Side-chain recognition between a minibinder and a DUF1990 family protein

The target is a DUF1990 family protein, or possibly one domain of it. Its binding site is a largely hydrophobic surface formed by a helix, neighbouring strands and the loops around them.

Target sequence: MSEPSLLGPSGVQRRLAALPHKSLNFDPASLEHASTAAGWTITDLCQPLPPEPCGAPIEHGSWRIARRLMRGYEFADPSIVRAYYDPETPLQGRNILLKLQALGVAYIYVGVRVGEVYEEVRELEGDRTCVWGWNYRTLEGHVEMGQMDWEVWKWLSDGRVEFRVHAVARVAHIRNPVVRLGFYLLREHERQVFLDSTKRRMLTFTQLALSSEHTHESIRDAAARLTVRPGRRQDPAHESVARSAGRG

Starting binder sequence: NILTPTQKKIKFYRKVIKFLEKSIKLLKEDKEGDGKTNAFFIDLFEYLLEESRKKLKFLEDNQ

A model of the two together, with the target as the first chain:
Amino acid sequence: MSEPSLLGPSGVQRRLAALPHKSLNFDPASLEHASTAAGWTITDLCQPLPPEPCGAPIEHGSWRIARRLMRGYEFADPSIVRAYYDPETPLQGRNILLKLQALGVAYIYVGVRVGEVYEEVRELEGDRTCVWGWNYRTLEGHVEMGQMDWEVWKWLSDGRVEFRVHAVARVAHIRNPVVRLGFYLLREHERQVFLDSTKRRMLTFTQLALSSEHTHESIRDAAARLTVRPGRRQDPAHESVARSAGRG
Amino acid sequence: NILTPTQKKIKFYRKVIKFLEKSIKLLKEDKEGDGKTNAFFIDLFEYLLEESRKKLKFLEDNQ
Repeated sequence: MSEPSLLGPSGVQRRLAALPHKSLNFDPASLEHASTAAGWTITDLCQPLPPEPCGAPIEHGSWRIARRLMRGYEFADPSIVRAYYDPETPLQGRNILLKLQALGVAYIYVGVRVGEVYEEVRELEGDRTCVWGWNYRTLEGHVEMGQMDWEVWKWLSDGRVEFRVHAVARVAHIRNPVVRLGFYLLREHERQVFLDSTKRRMLTFTQLALSSEHTHESIRDAAARLTVRPGRRQDPAHESVARSAGRG
Repeated sequence: NILTPTQKKIKFYRKVIKFLEKSIKLLKEDKEGDGKTNAFFIDLFEYLLEESRKKLKFLEDNQ
């Protein structure tokens, strides 16, 4: 096991239980003025999913399938980022402990809190989109500060469906400019690995869920094939050890 | 020009190890920075360095 002794005896459960007492490590109002000039990394990612007929999202289509997958954090490859949380808590305001695999060799635990869960229609020039999404923000002790929004869009005029990520983040302050730049470049490498994986997972799982040949074994097989950094043991679940301790 | 997946990983970890070694040294020499922040990154980078060295050795031994 690559986890250091820093976790102590109760590890994941203790860290998860501490999250409600932590504050955000940045002021969310600052996101209104975040820019690359001010040291923020702004990410926009779009992964097309199988389209639907024009109009509102259909019951057995990509948009609703993607929403279900996103609610479960299934866009994230657990070999890169594994989420631990109490599934009995509402998504709105939920505390999530993330186990990050760093550089393919090590694990770091950080906390986030869900800020908003939203469903809305946005008017864009010439069309409307039906959007469902949620975001999380970083807590005290996180190596970065910022917000990530996970969204599924449907363009109502032509039926396109898209998985989208919008993130605004910066690394914690490192005074030495050589270390700061080097860490930023390593973080960008890890971020690209993660983002590429989320695209493949959302597309593949949505396609499988639309197939009449879909089975639980097929999804599990796909998850195994898509695993970027297989460890000695793989846990496909993002749900928390706290649930298994009978809290729910 | 054409590297195998294993050769690409070896090249990657060699670069990461060089960066971590340099960064740890610079952080330890920095007397004017925030001590708590530097200590946090020294701990993190030393952990990553140890694990990266193990991985590189494994990859080189199985090349």

The binder has 63 residues, and those numbered in that range are its own unless marked as the target's; higher numbers always belong to the target. Two binder helices cover V179 and F183 on the target helix and the stretch from L103 to I108, while the loop between them pairs with R175.

All structures here are computer models, and every effect on binding is calculated from them rather than measured. Each mutant is compared with the parent, the best design so far, and its substitutions are kept only if predicted affinity rises.

1. Three substitutions alter the binder's second helix: L to F at position 44, Y to E at 47 and E to L at 51. L44 rests on I108, Y47 on target P4 and A106, and E51 on V105. Predicted affinity falls. No reliable pose emerges, though replacing an interfacial ring with a charge may contribute.

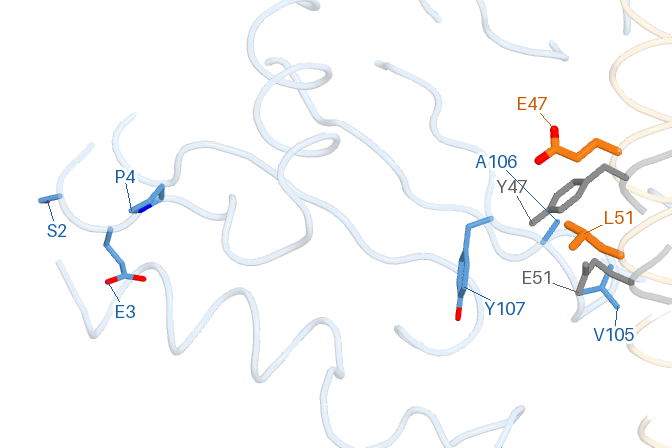
Y to E at 47 and E to L at 51 near target P4, V105 and A106, with old side chains gray, new ones orange and target residues blue. In every panel, a dashed line is a polar contact in that particular model; the text counts only contacts that most of the models share.

2. The substitution is T to Y at position 37, where threonine grazes H173. Predicted affinity falls, and the binder's placement becomes uncertain. There may be too little room for a ring beside this target loop.

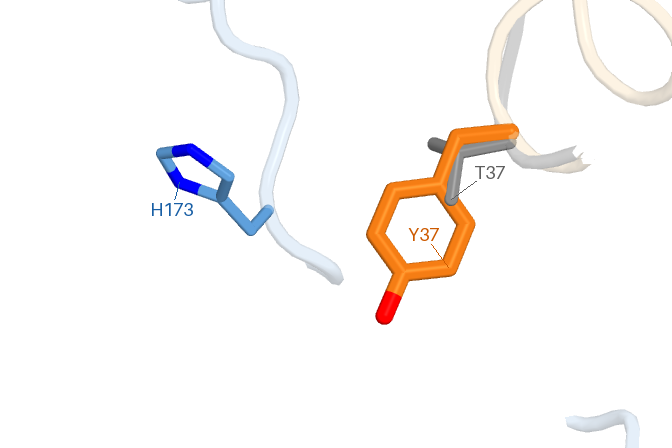
T to Y at 37 beside target H173, laid onto the parent's pose.

3. This mutant combines V to M at position 16, D to H at 30 and F to L at 41. V16 brushes L103 and L186, D30 forms a salt bridge with R175, and F41 lies against I174 and F183. Predicted affinity falls sharply. The new contacts cannot be trusted, but losing both a carboxylate and a packed ring is a plausible cause.

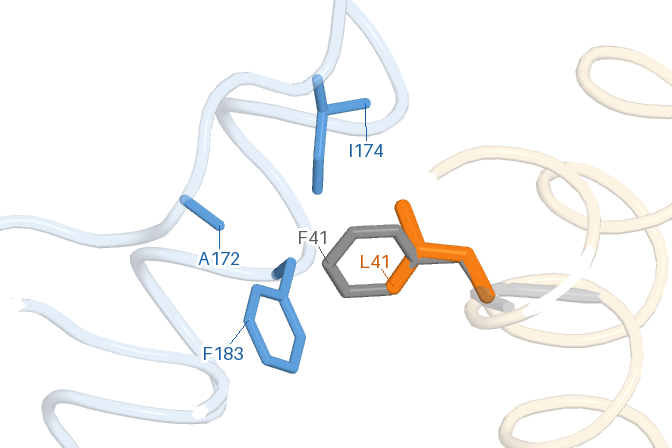
F to L at 41 near target A172, I174 and F183, laid onto the parent's pose.

4. F to Y at position 41 accompanies E to K at 51 and S to T at 52. F41 touches I174 and F183, E51 touches V105, and S52 skims L103 and V105. Predicted affinity rises sharply, and this mutant becomes the parent. Y41 adds A172 to its contacts and K51 adds A106, while T52 stays marginal and L48 eases off L103. Broader packing at 41 and 51 may explain the gain, though their shares are not separated here.

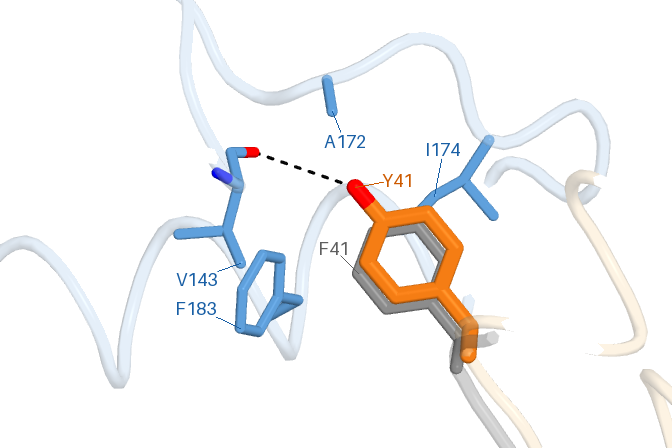
F to Y at 41 among target V143, A172, I174 and F183.

5. The substitutions are F to L at position 19, T to R at 37 and L to A at 44. F19 lies on the target helix at G182, F183 and L186, T37 just reaches H173, and L44 meets I108. A large fall in predicted affinity follows, with no dependable pose. Shrinking two hydrophobic side chains probably leaves the interface underfilled.

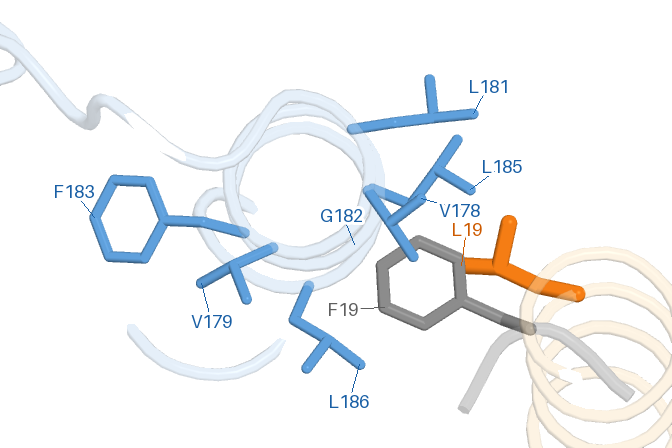
F to L at 19 against target G182, F183 and L186.

6. Y to V at position 13 replaces a residue that hydrogen-bonds to the L103 backbone and leans on V105. Predicted affinity falls. V13 makes no lasting contact, although L48 returns to L103. Valine has no hydroxyl and is presumably too short to reach this loop.

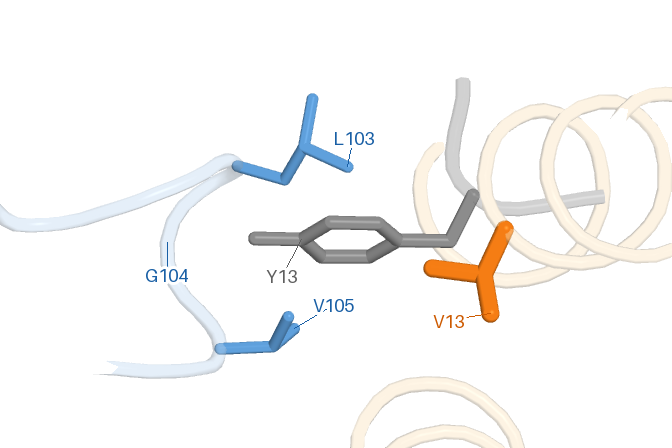
Y to V at 13 beside target L103, G104 and V105.

7. K to R at position 55 exchanges one basic side chain, resting on V105, for another. Predicted affinity rises, making this the new parent. R55 also rests on V105, so the contacts leave the gain unexplained.

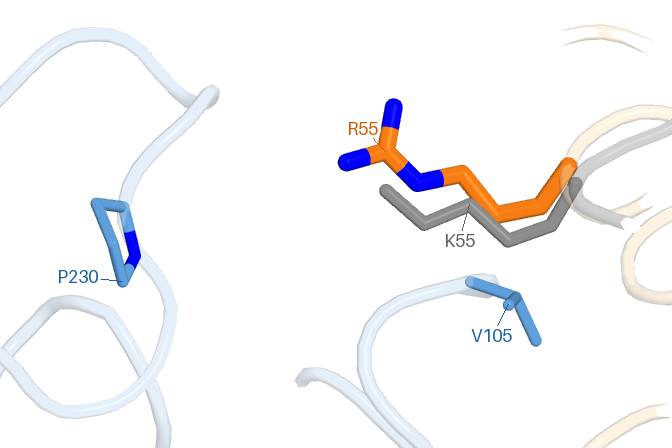
K to R at 55 near target V105 and P230.

8. F to D at position 19 comes with S to N at 23 and K to S at 51. F19 covers G182 and F183, S23 meets V179, and K51 spans V105 and A106. Predicted affinity falls steeply, and the binder cannot be placed with confidence. A carboxylate facing the hydrophobic target helix is a likely liability, since burying charge strips it of water.

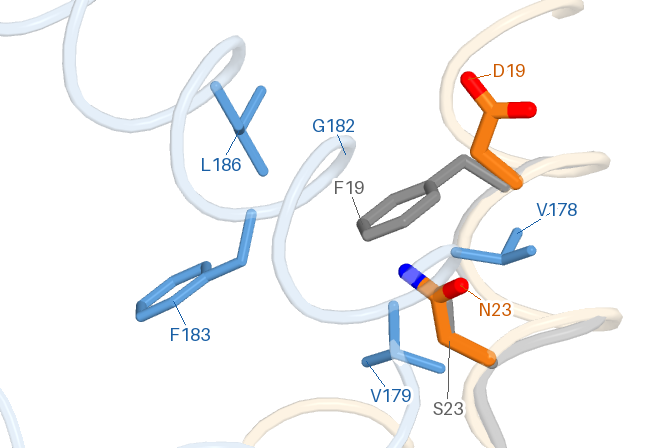
F to D at 19 and S to N at 23 near target V179, G182 and F183, laid onto the parent's pose.

9. This mutant carries D to A at position 30, F to L at 45 and K to R at 51. D30 pairs with R175, F45 contacts V179 and F183, and K51 lies along V105 and A106. The fall in predicted affinity is large. R51 keeps that packing and adds a hydrogen bond to the V105 backbone, but A30 and L45 lose steady contact, as do E32 with R175 and L26 with N176. These losses apparently outweigh the new bond.

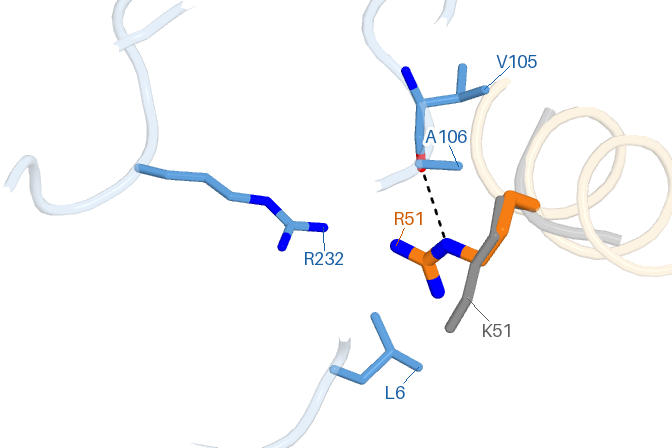
K to R at 51 near target V105, A106 and R232.

10. K to Y at position 22 joins L to I at 27 and F to W at 45. K22 grazes V178, L27 sits on V179, and F45 bridges V179 and F183. Predicted affinity falls greatly. Y22 remains peripheral, I27 only skims V179, and W45 retains F183 alone; F12 also leaves L103, and L26 leaves N176. A looser fit around V179 may be responsible.

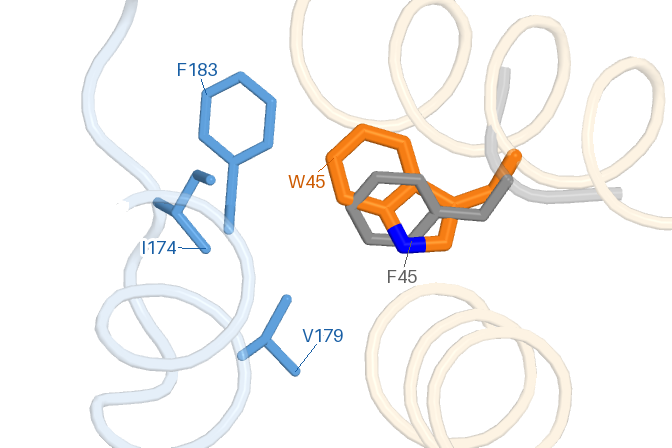
F to W at 45 near target I174, V179 and F183.

11. K to E at position 36 reverses the charge of a residue with no persistent target contact. Predicted affinity falls sharply. The binder adopts another pose, in which E36 forms a salt bridge with target R15. That pairing may favor an arrangement that fits less well overall.

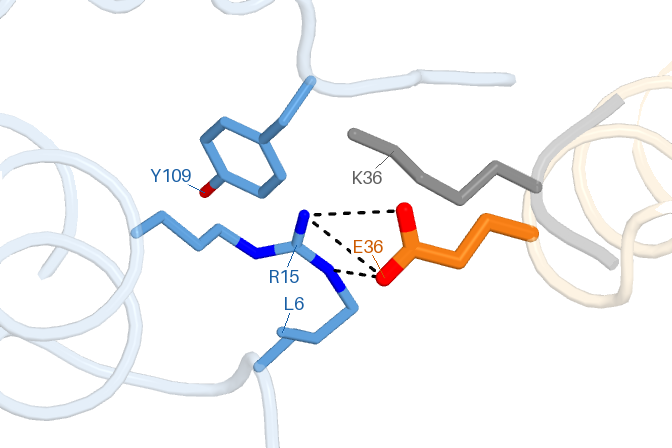
K to E at 36 near target L6, R15 and Y109, with the parent laid onto the mutant's pose.

12. Three aromatics change: F to I at position 19, F to W at 45 and Y to F at 47. F19 contacts G182 and F183, and F45 contacts V179 and F183. Y47 touches target L7 and A106 and hydrogen-bonds to the Y107 backbone. Predicted affinity falls far below the parent's. I19 trades F183 for L186, W45 loses V179, and F47 meets target L6 and A106 without the bond. Y41 gains a bond to the V143 backbone but also leaves F183, so poorer coverage of F183 may contribute.

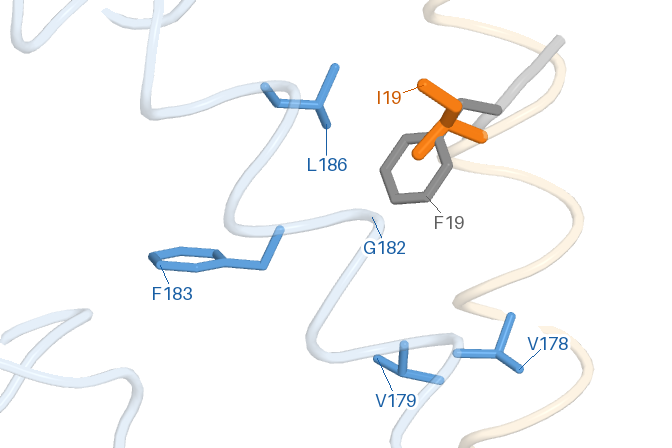
F to I at 19 near target G182, F183 and L186.

13. The mutant has L to V at position 27, E to Y at 32 and Y to R at 41. L27 touches V179 and E32 pairs with R175. In this parent, Y41 hydrogen-bonds to the A172 backbone while nestling among A172, I174 and F183. Predicted affinity falls steeply, leaving no trustworthy pose. Removing an acid beside R175 and putting a cation in a hydrophobic niche could both be costly.

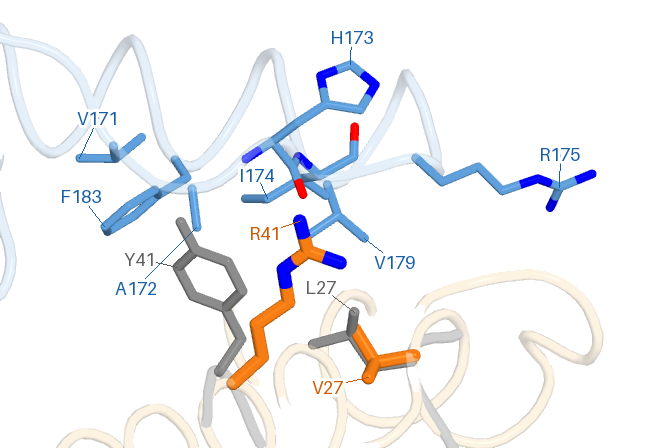
Y to R at 41 and L to V at 27 near target A172, I174, V179 and F183, laid onto the parent's pose.

14. V to W at position 16 is combined with E to V at 32 and R to W at 55. V16 lightly contacts L103 and L186, E32 forms its salt bridge with R175, and R55 lies on V105. There is a large fall in predicted affinity. Each new residue packs against the same partners, but the salt bridge disappears and F19 loses F183. Added hydrophobic bulk seems unable to compensate, and W16 may displace nearby F19.

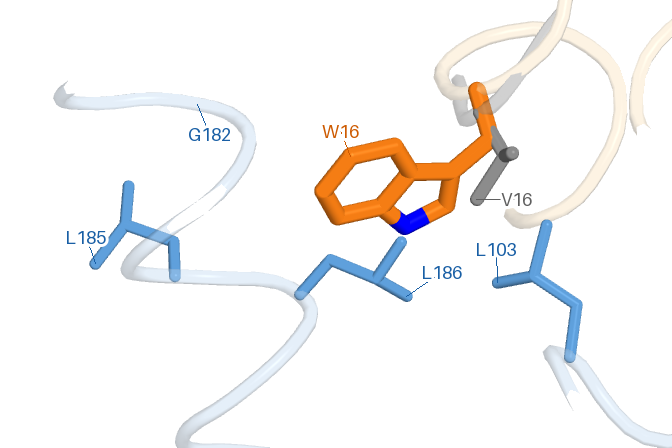
V to W at 16 near target L103 and L186.

15. Y to F at position 41 removes only the hydroxyl that bonds to the A172 backbone. Predicted affinity falls. F41 keeps I174 and F183 but loses A172, while L44 settles on I108. This isolated reversal suggests that the hydroxyl is useful and supplies part of the gain in mutant 4.

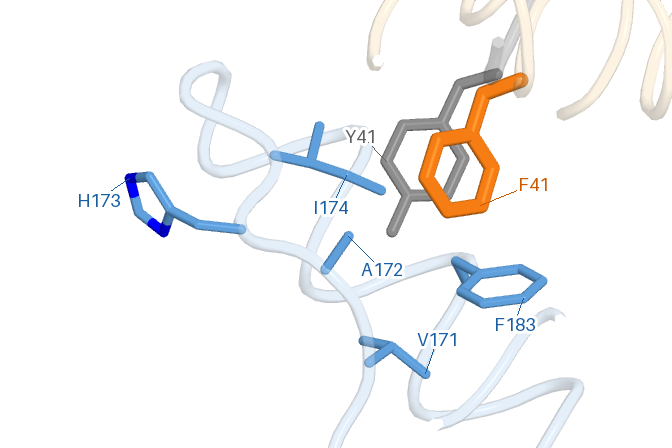
Y to F at 41 near target A172, I174 and F183.

16. Y to F at position 41 now comes with D to E at 43 and L to Q at 48. Y41 engages A172, I174 and F183, D43 grazes target L7, and L48 skims A102 and A106. Predicted affinity falls sharply, and the pose is uncertain. The drop exceeds that of mutant 15, perhaps because polar glutamine suits the surroundings of position 48 poorly.

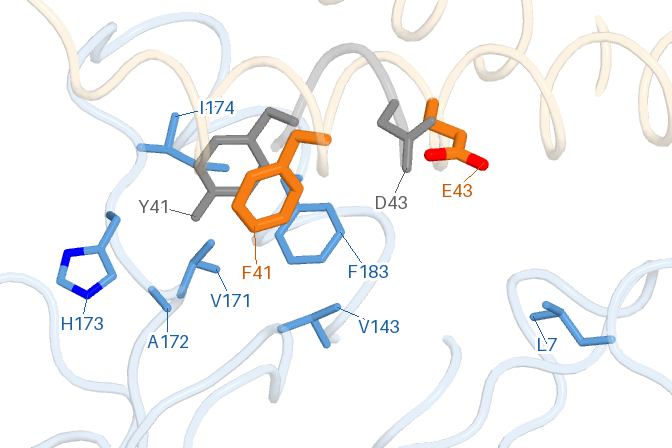
Y to F at 41 and D to E at 43 near target L7, A172, I174 and F183.

17. The substitutions are K to E at position 9, S to A at 23 and D to E at 61. S23 touches V179, whereas K9 and D61 have no stable target partner. Predicted affinity rises, and all three pass into the parent. E9 forms a salt bridge with R232, A23 keeps V179, and E61 stays free. K22 now packs against V178, although R55 lies near the like charge of R232. The new ion pair and a nonpolar, helix-favoring alanine may both help.

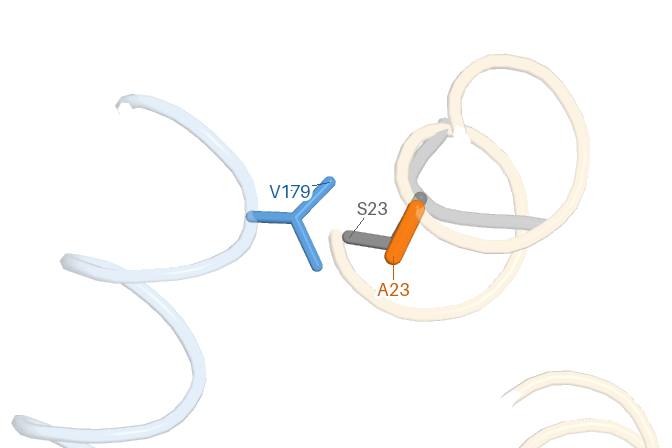
S to A at 23 beside target V179.

18. E to R at position 32 accompanies Y to F at 41 and D to K at 43. E32 pairs with R175, Y41 holds A172, I174 and F183, and D43 brushes target L7. Predicted affinity falls greatly. The binder shifts pose, with F41 now on V179 and neither R32 nor K43 in steady contact. Repulsion between R32 and R175 may encourage the move.

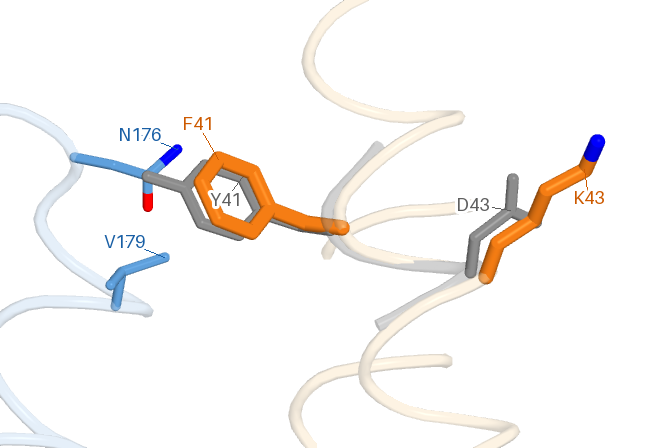
Y to F at 41 and D to K at 43 with target N176 and V179, the parent laid onto the mutant's pose.

The best design is mutant 17, which accumulates E9, A23, Y41, K51, T52, R55 and E61. Its predicted affinity is far above that of the starting binder, and its interface is modelled with confidence.

Final sequence: NILTPTQKEIKFYRKVIKFLEKAIKLLKEDKEGDGKTNAFYIDLFEYLLEKTRKRLKFLEENQ

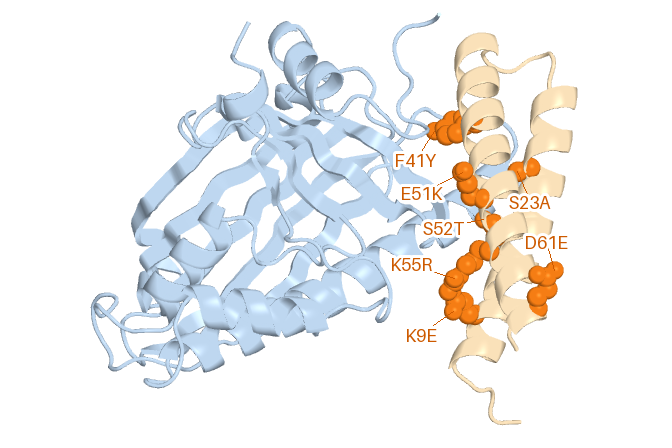
The final complex, with the target pale blue, the binder pale orange and side chains that differ from the start as orange spheres.

The predictions favor an aromatic centre around target F183: phenylalanines at binder positions 19 and 45, and a tyrosine at 41 that also bonds to the A172 backbone. Nonpolar A23, L26 and L27 surround V179. Along the target's strands and adjoining loop, Y13 and Y47 combine packing with backbone hydrogen bonds, while the long side chains of K51 and R55 lie over V105. At the rim, acids at 30 and 32 face R175, and another at 9 faces R232.

Single substitutions support Y13, Y41 and R55; the other preferences are inferred from contacts and combined changes. The predictions disfavor shrinking or charging the central aromatics, tryptophan at 45, large residues at 37, glutamate at 36 and removal of the acids that meet R175.